Sequence edits in a minibinder against a bis(5'-nucleosyl)-tetraphosphatase

The target is the symmetrical bis(5'-nucleosyl)-tetraphosphatase of Oceanirhabdus, possibly a single domain of it.

Target sequence: MLEININEIKEYVEKILPNKRMKHTEGVRETALKLAKEYGCDEKKVEIAALLHDVGKYLHRDVLVDIIKFEDENKRRILQAEPQVYHGFGSAYLAERDLGITDTEILNAIKYHTTGRERMSLLDKIIYIADYIEPNRCFEGVEEIRGIAFKNIDESVLKAMNNTIKYIVDNNGIIDYDTILARNYFLMDWGE

Starting binder sequence: MKEEIAKAFDRLLTEAEERNDPYAALRVLQDANDRIAGSDEGLDILDDMEDRIVAHGHPEAVR

Predicted starting complex, target first:
């Protein structure tokens, strides 16, 4: 199932991503692997998803639209206005097309790393939060979330989602319903 | 040609920054992406534009 060589994936990613994005990707990989060890997640799956999560970042919007074909109006409207939100869907497409990755756990973690989704897997949570807190990220409040991430991954993901939703609202953006569903699932699962 | 395109996008990004409008800045970035992402030079320009958005106080915008 996971017969692909990590070095082969690294070479693929290095050909696609510019140097600065590769530094981010390495930061995500490093952070995600530390989280995988802390929480007991399959480290090979974590490393693959981390390495590949941004490879679709530079796809033309027309290619993204053709690949994704959202039936949901909320997502279609967001894709039309802010296609960068869905580069994870582009990344998952490329991972399958170019590297033959068919593991749905890996593909979903890549696909939903920007929006989250209802009932996120541990792998989903790790990639989501590693992308948010990796060492090259510098923004107000990140150190608090870094501290939480290694003690309570659910709390860290929820706080990151809250920050993202507040940012979208403050800037009059459209919220992807999956982000809302993910957030509510955490709260209902926590007994809130 | 890429230099002229980069100058046009620099102007548009500057206008978005002056308004503190991160979604306008992200649209400029996407428009640039669609035109110049096919080369190493284009990718470097896109990286620099992202760095500007982050430096202008909008790291959440460039996830």
């Amino acid at each position: 199932m996971l017969e692909i060589n990590i070095n082969e994936i690294k070479e693929y990613v290095e050909k696609i991503l510019p140097n600065k994005r590769m530094k981010h990707t390495e930061g995500v990989r490093e952070t995600a692997l530390k989280l995988a060890k802390e929480y007991g997640c399959d480290e090979k799956k974590v490393e693959i998803a981390a390495l590949l999560h941004d490879v679709g970042k530079y796809l033309h919007r027309d290619v993204l639209v053709d690949i994704i074909k959202f039936e949901d109006e909320n997502k279609r409207r967001i894709l039309q206005a802010e296609p960068q939100v869905y580069h994870g869907f582009g990344s998952a497409y490329l991972a399958e097309r170019d590297l033959g990755i068919t593991d749905t756990e890996i593909l979903n973690a890549i696909k939903y790393h920007t929006t989250g989704r209802e009932r996120m897997s541990l792998l989903d949570k790790i990639i989501y939060i590693a992308d948010y807190i990796e060492p090259n990220r510098c923004f107000e409040g990140v150190e608090e979330i870094r501290g939480i991430a290694f003690k309570n991954i659910d709390e860290s993901v929820l706080k990151a989602m809250n920050n993202t939703i507040k940012y979208i609202v403050d800037n009059n953006g459209i919220i992807d319903y999956d982000t809302i569903l993910a957030r509510n699932y955490f709260l209902m699962d926590w007994g809130e | 040609m890429k230099e002229e395109i980069a100058k046009a996008f620099d102007r548009l990004l500057t206008e978005a920054e002056e308004r503190n409008d991160p979604y306008a800045a992200l649209r400029v970035l996407q428009d640039a992406n669609d035109r110049i992402a096919g080369s190493d030079e284009g990718l470097d320009i896109l990286d620099d534009m992202e760095d500007r958005i982050v430096a202008h106080g909008h790291p959440e915008a460039v996830r």

All structures and effects of edits described here are computational predictions, not measurements.

Design 1 makes the binder edits P22A and E60P, and scores below the starting sequence, which remains the current lead. In helix 2, A22 touches target Y167 but no longer N171. In helix 4, P60 lies against target Y132, R137 and F139, giving up the glutamate's hydrogen bonds to Y132 and T164. Neighbouring contacts also shift, perhaps because proline strains the helix.

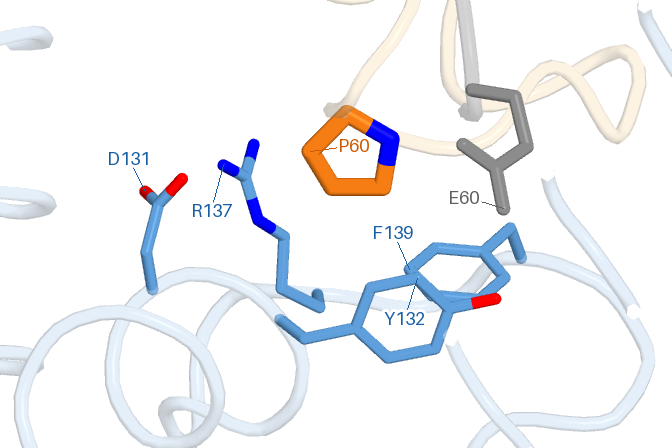
E60P near target Y132, R137 and F139, with the old binder overlaid on the new pose (old side chain gray, new orange, target blue). Here and below, any dashes link polar atoms that lie close in one sampled model; the discussion ignores those that don't recur across predictions.

Design 2 combines D31H and D34Y in helix 2, and the modelled interface deteriorates sharply. Both aspartates had formed salt bridges with target R61. Without them, the binder cannot be placed reliably.

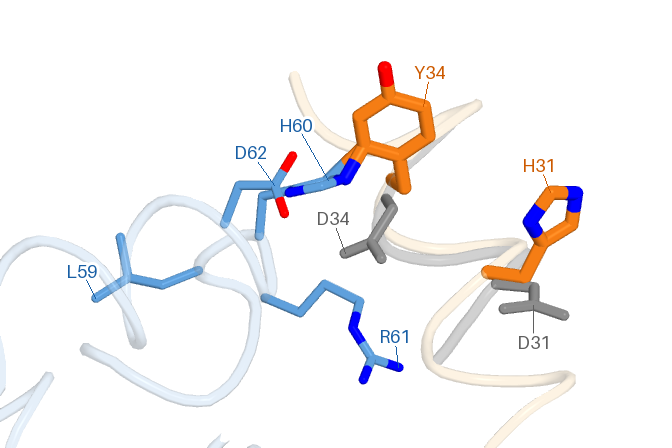
D31H and D34Y near target H60 and R61.

With D34S alone, design 3 scores far below the current lead, and its pose is uncertain. Binder D34 had rested against target H60 and engaged both the side chain and backbone of R61. Serine, short and uncharged, probably cannot do the same.

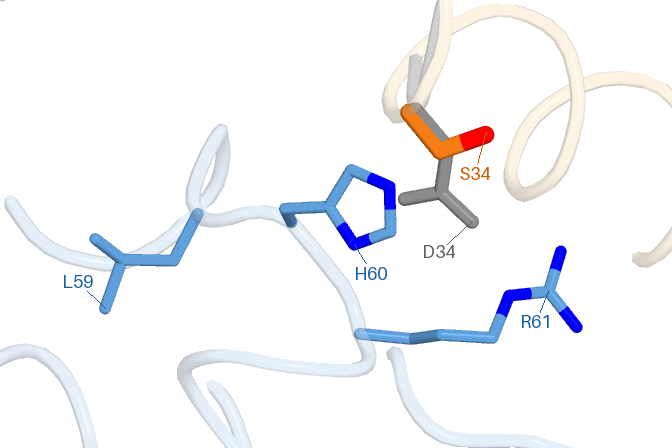
D34S overlaid on the earlier pose, near target L59, H60 and R61.

Design 4 carries only D34Y and scores far below the current lead. Again no dependable pose emerges, so this edit suffices to account for design 2. Small and large neutral replacements both fare badly, suggesting that the carboxylate matters.

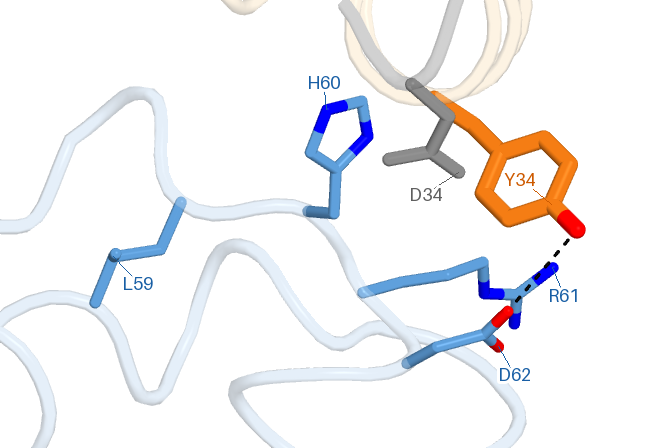
D34Y near target H60, R61 and D62.

Design 5 pairs P22A with D47Q, and the modelled interface improves. In helix 3, Q47 still lies against target P18 and K20, but trades a hydrogen bond to Y58 for one to the K20 backbone, a natural partner for an amide. A22 touches only target N171. The gain comes despite lost salt bridges from binder D48 and E50, and cannot be assigned to either edit. Both are carried forward in the new current lead.

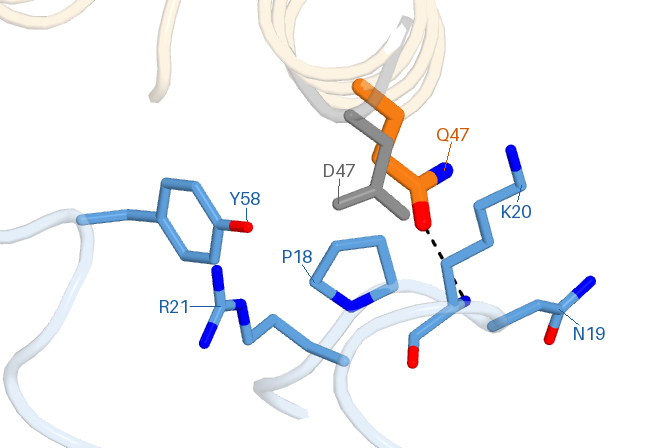
D47Q near target P18, K20 and Y58.

Design 6, with V62I and R63A at the binder's C-terminus, scores below the current lead. I62 gains packing against target T164, Y167 and I168. A63, however, gives up the arginine's salt bridge to target D131, hydrogen bond to T164 and packing on Y132 and F139, which plausibly outweighs that gain.

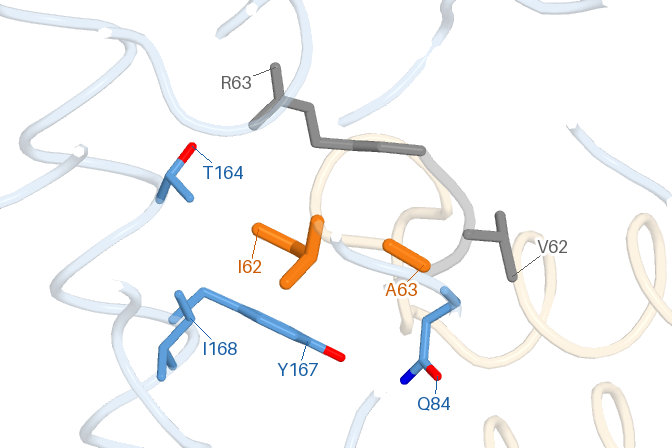
V62I and R63A near target T164, Y167 and I168, with the old binder overlaid on the new pose.

Y23H and E60G make up design 7, whose modelled interface deteriorates. In helix 2, H23 forms a hydrogen bond with target E82 but leaves N171 and G173, which the tyrosine had covered. G60 loses the packing against target F139 and Y167, and glycine may also loosen the helix.

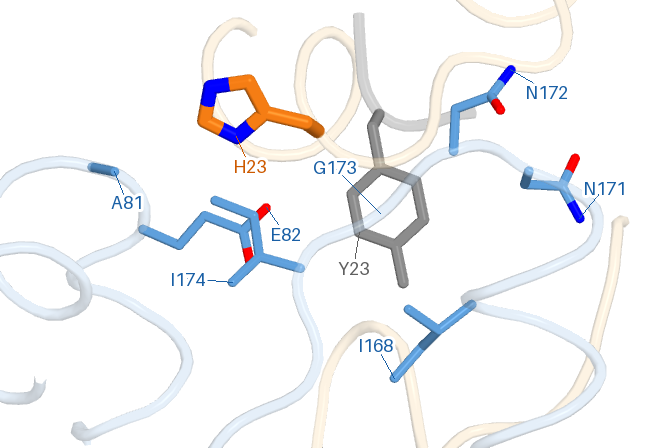
Y23H near target E82, N171 and G173.

Design 8 tries Y23H with E60K and scores below the current lead. K60 reaches target D131 to form a salt bridge, while binder H58 and A61 lose contacts with target Y167. H23 sits as in design 7. The shared histidine may be the cost in both, but it is never tested alone.

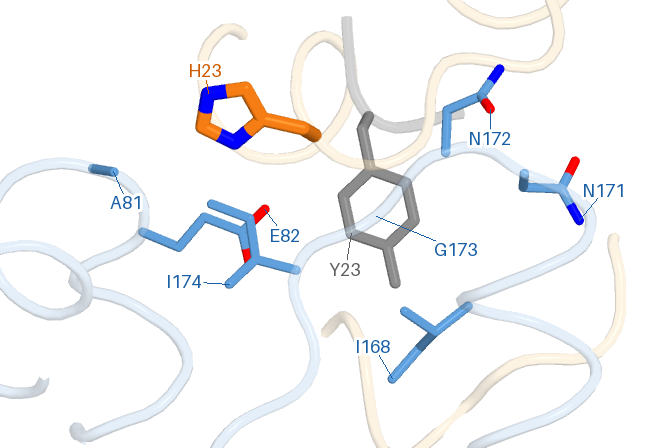
Y23H near target A81, E82 and I174.

In design 9, N33K and D34Q, both in helix 2, make the modelled interface deteriorate markedly. Binder N33 had hydrogen-bonded to the backbone of target Y58 and L59, whereas the longer lysine reaches that of K57. Q34 bonds to target D62 and abandons R61, consistent with a need for negative charge at this position.

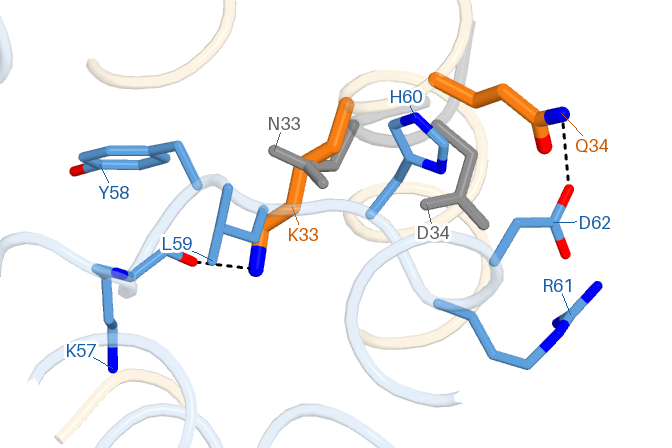
N33K and D34Q near target K57, Y58, H60 and R61.

Design 10 introduces Q30Y in helix 2 and scores level with the current lead, so the edit is not kept. The ring extends the contact from target P83 to E82 and Q84, but wider coverage here brings no evident benefit.

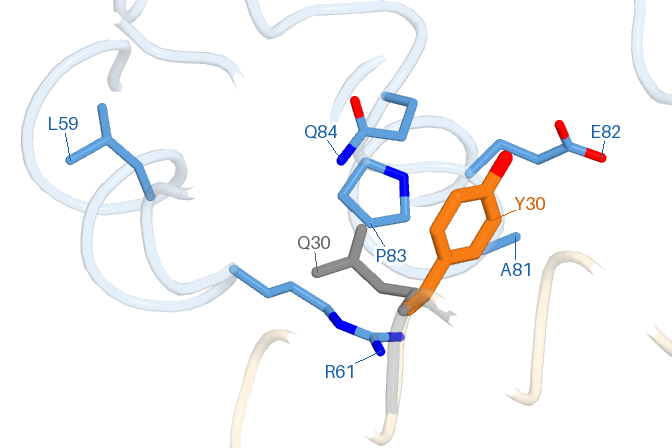
Q30Y near target E82, P83 and Q84.

Design 11 places P59W in helix 4 and scores above the current lead, which it replaces. Proline had touched only target F139, while tryptophan spans Y132, R137 and F139. A broad ring probably suits this patch of aromatic side chains and an arginine. Binder E60 also regains hydrogen bonds to target Y132 and T164.

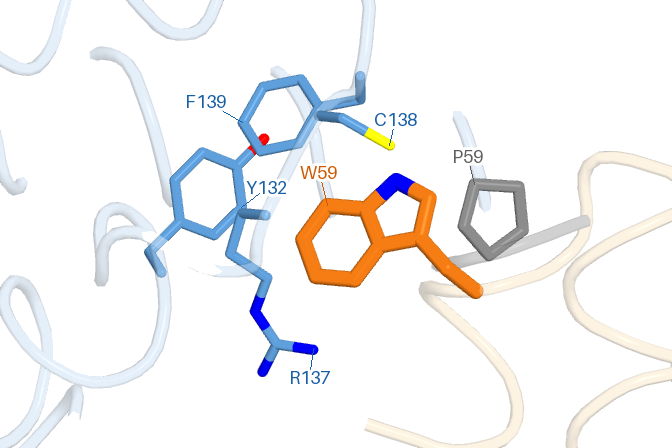
P59W near target Y132, R137 and F139.

Design 12 combines R27D and R63V, and scores well below the current lead. Position 27 in helix 2 has little target contact with either side chain. V63 loses the salt bridge to target D131 and the contacts with Y132 and T164, making it the likelier cause.

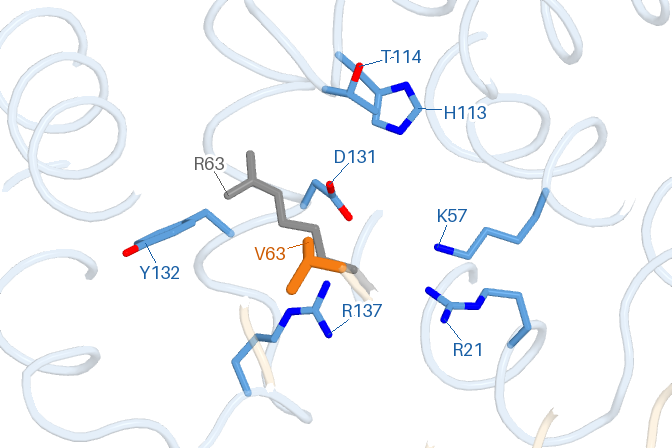
R63V near target K57, D131 and Y132.

With E60I and A61L in helix 4, design 13 improves the modelled interface and becomes the current lead. I60 retains packing against target T164 and Y167 without the glutamate's hydrogen bonds, and L61 lies against Y167 as alanine did. No new partner explains the gain. Larger nonpolar side chains may cover the tyrosine better, though the edits' shares are unresolved.

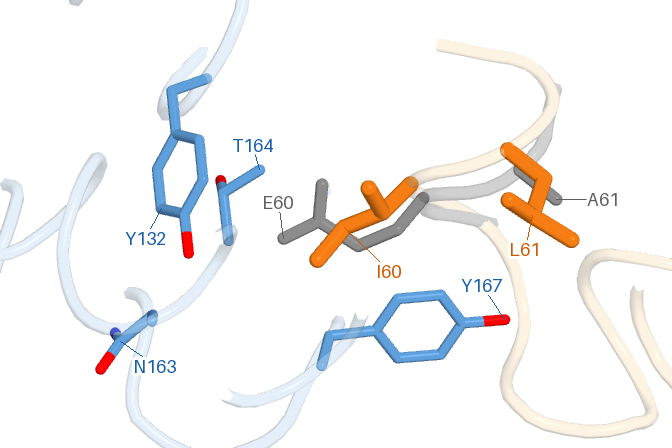
E60I and A61L near target T164 and Y167.

Design 14, carrying D31Y and W59Y, scores below the current lead. Y31 forfeits the salt bridge to target R61 and finds no stable partner. Y59 adds a hydrogen bond to target R137, but its smaller ring no longer covers Y132. Either loss could be responsible.

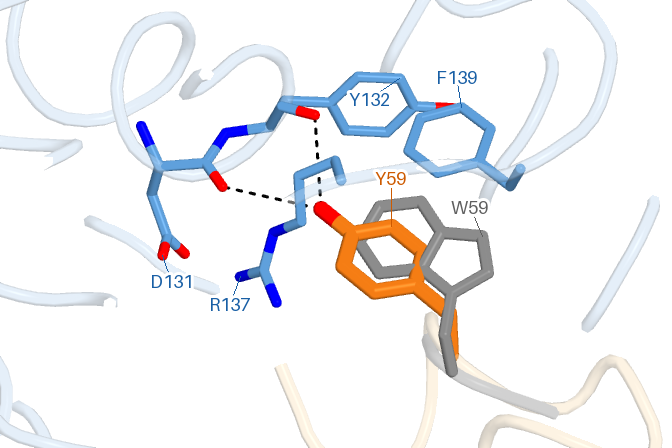
W59Y near target Y132, R137 and F139.

The modelled interface deteriorates steeply in design 15, which makes the edits L61V and R63P. V61 still touches target Y167. P63 keeps a backbone hydrogen bond to target R21 but cannot pair with D131, and binder V62 loses its backbone bonds to target R21 and K57. The C-terminus thus appears less well anchored.

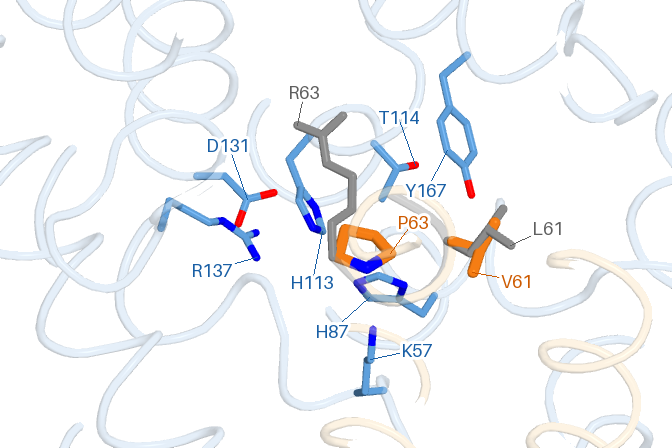
L61V and R63P near target K57, D131 and Y167.

Design 16 joins N33Y to R63L and scores far below the current lead. Y33 lies against target Y58 and Q84 without the asparagine's hydrogen bonds to the target backbone. L63 removes a like-charge approach to target R137, but also the salt bridge to D131. In both places, nonpolar contact seems a poor substitute for polar pairing.

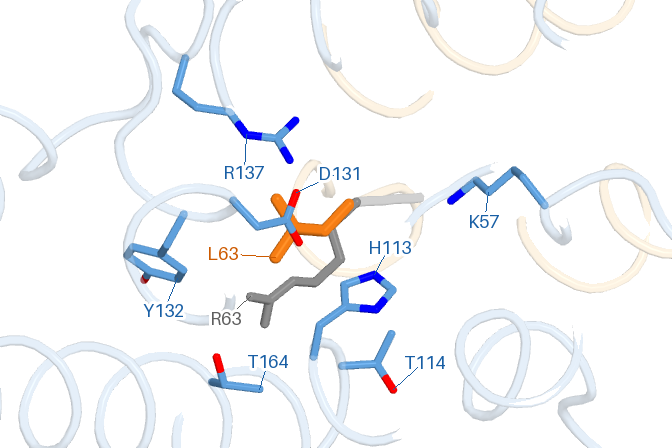
R63L near target D131 and R137.

Design 17 alters helix 3 with E50P and D51E, and the modelled interface deteriorates severely. No trustworthy pose is obtained. Binder E50 had paired with target R21 and hydrogen-bonded to Y58, while D51 had paired with K20. Since D51E preserves the charge, the likelier cause is proline, which removes an acid and may distort the helix.

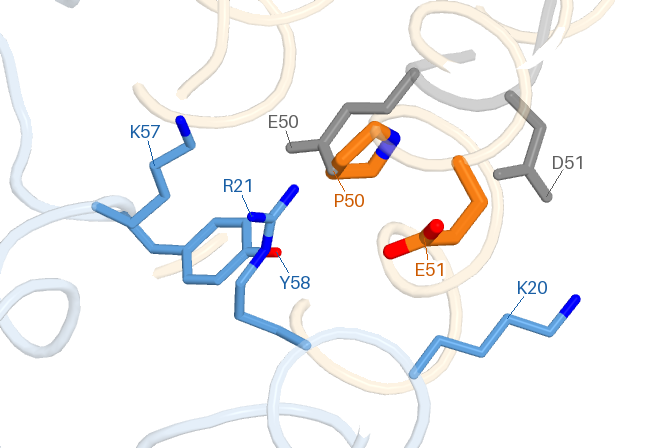
E50P and D51E near target K20, R21 and Y58.

Design 18 tests D31E and D34L, and scores below the current lead. E31 keeps its charge yet loses the salt bridge to target R61, and L34 retains only contact with H60. Binder N33 also comes away from target Y58. The decline is milder than with other replacements of D34, for reasons the contacts leave unclear.

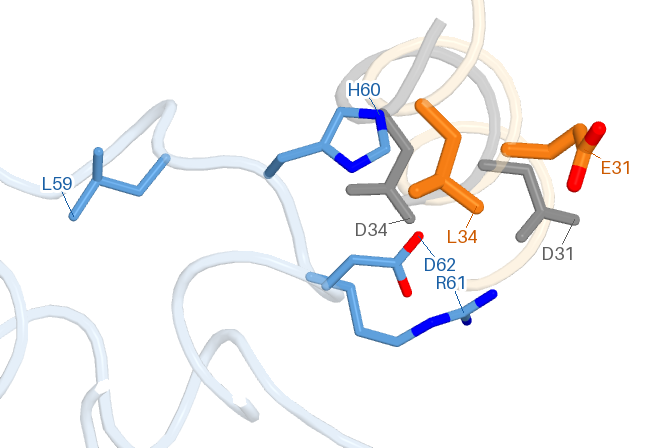
D31E and D34L near target H60 and R61.

Design 13 is the best overall. It carries P22A, D47Q, P59W, E60I and A61L, scores far above the starting binder and has a confidently predicted interface.

Final binder sequence: MKEEIAKAFDRLLTEAEERNDAYAALRVLQDANDRIAGSDEGLDILQDMEDRIVAHGHWILVR

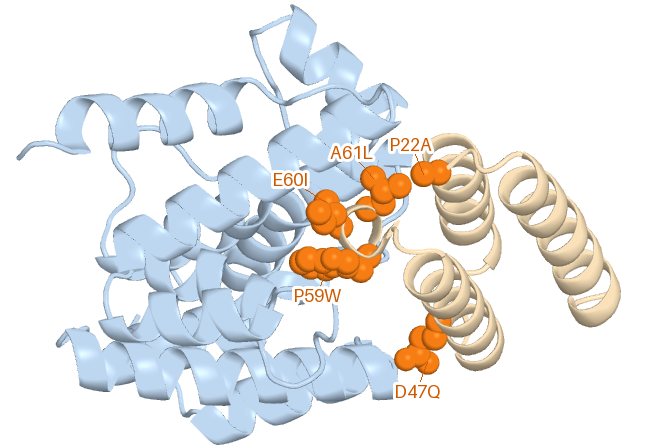
The final complex, with the target pale blue, the binder pale orange and side chains that differ from the start as orange spheres.

For this target, the predictions favor a binder that combines polar anchors with a nonpolar face on helix 4. The best-supported anchor is binder D34, which pairs with target R61 alongside D31. Binder N33 and Q47 offer amides to the target backbone, E50 and D51 offer acids to target R21 and K20, and R63 pairs with target D131. On helix 4, the predictions favor tryptophan at 59 against target Y132, R137 and F139, and aliphatic side chains at 60 and 61 against Y167. Tyrosine at 23 is retained beside target E82 and N171, and position 30 accepts glutamine or tyrosine.

The predictions disfavor neutral residues at binder position 34, loss of R63 or N33, histidine at 23, proline at 50, 60 or 63, and glycine or lysine at 60. Only the preferences at 34 and 59 and the tolerance at 30 are supported by single edits, so the rest is more tentative.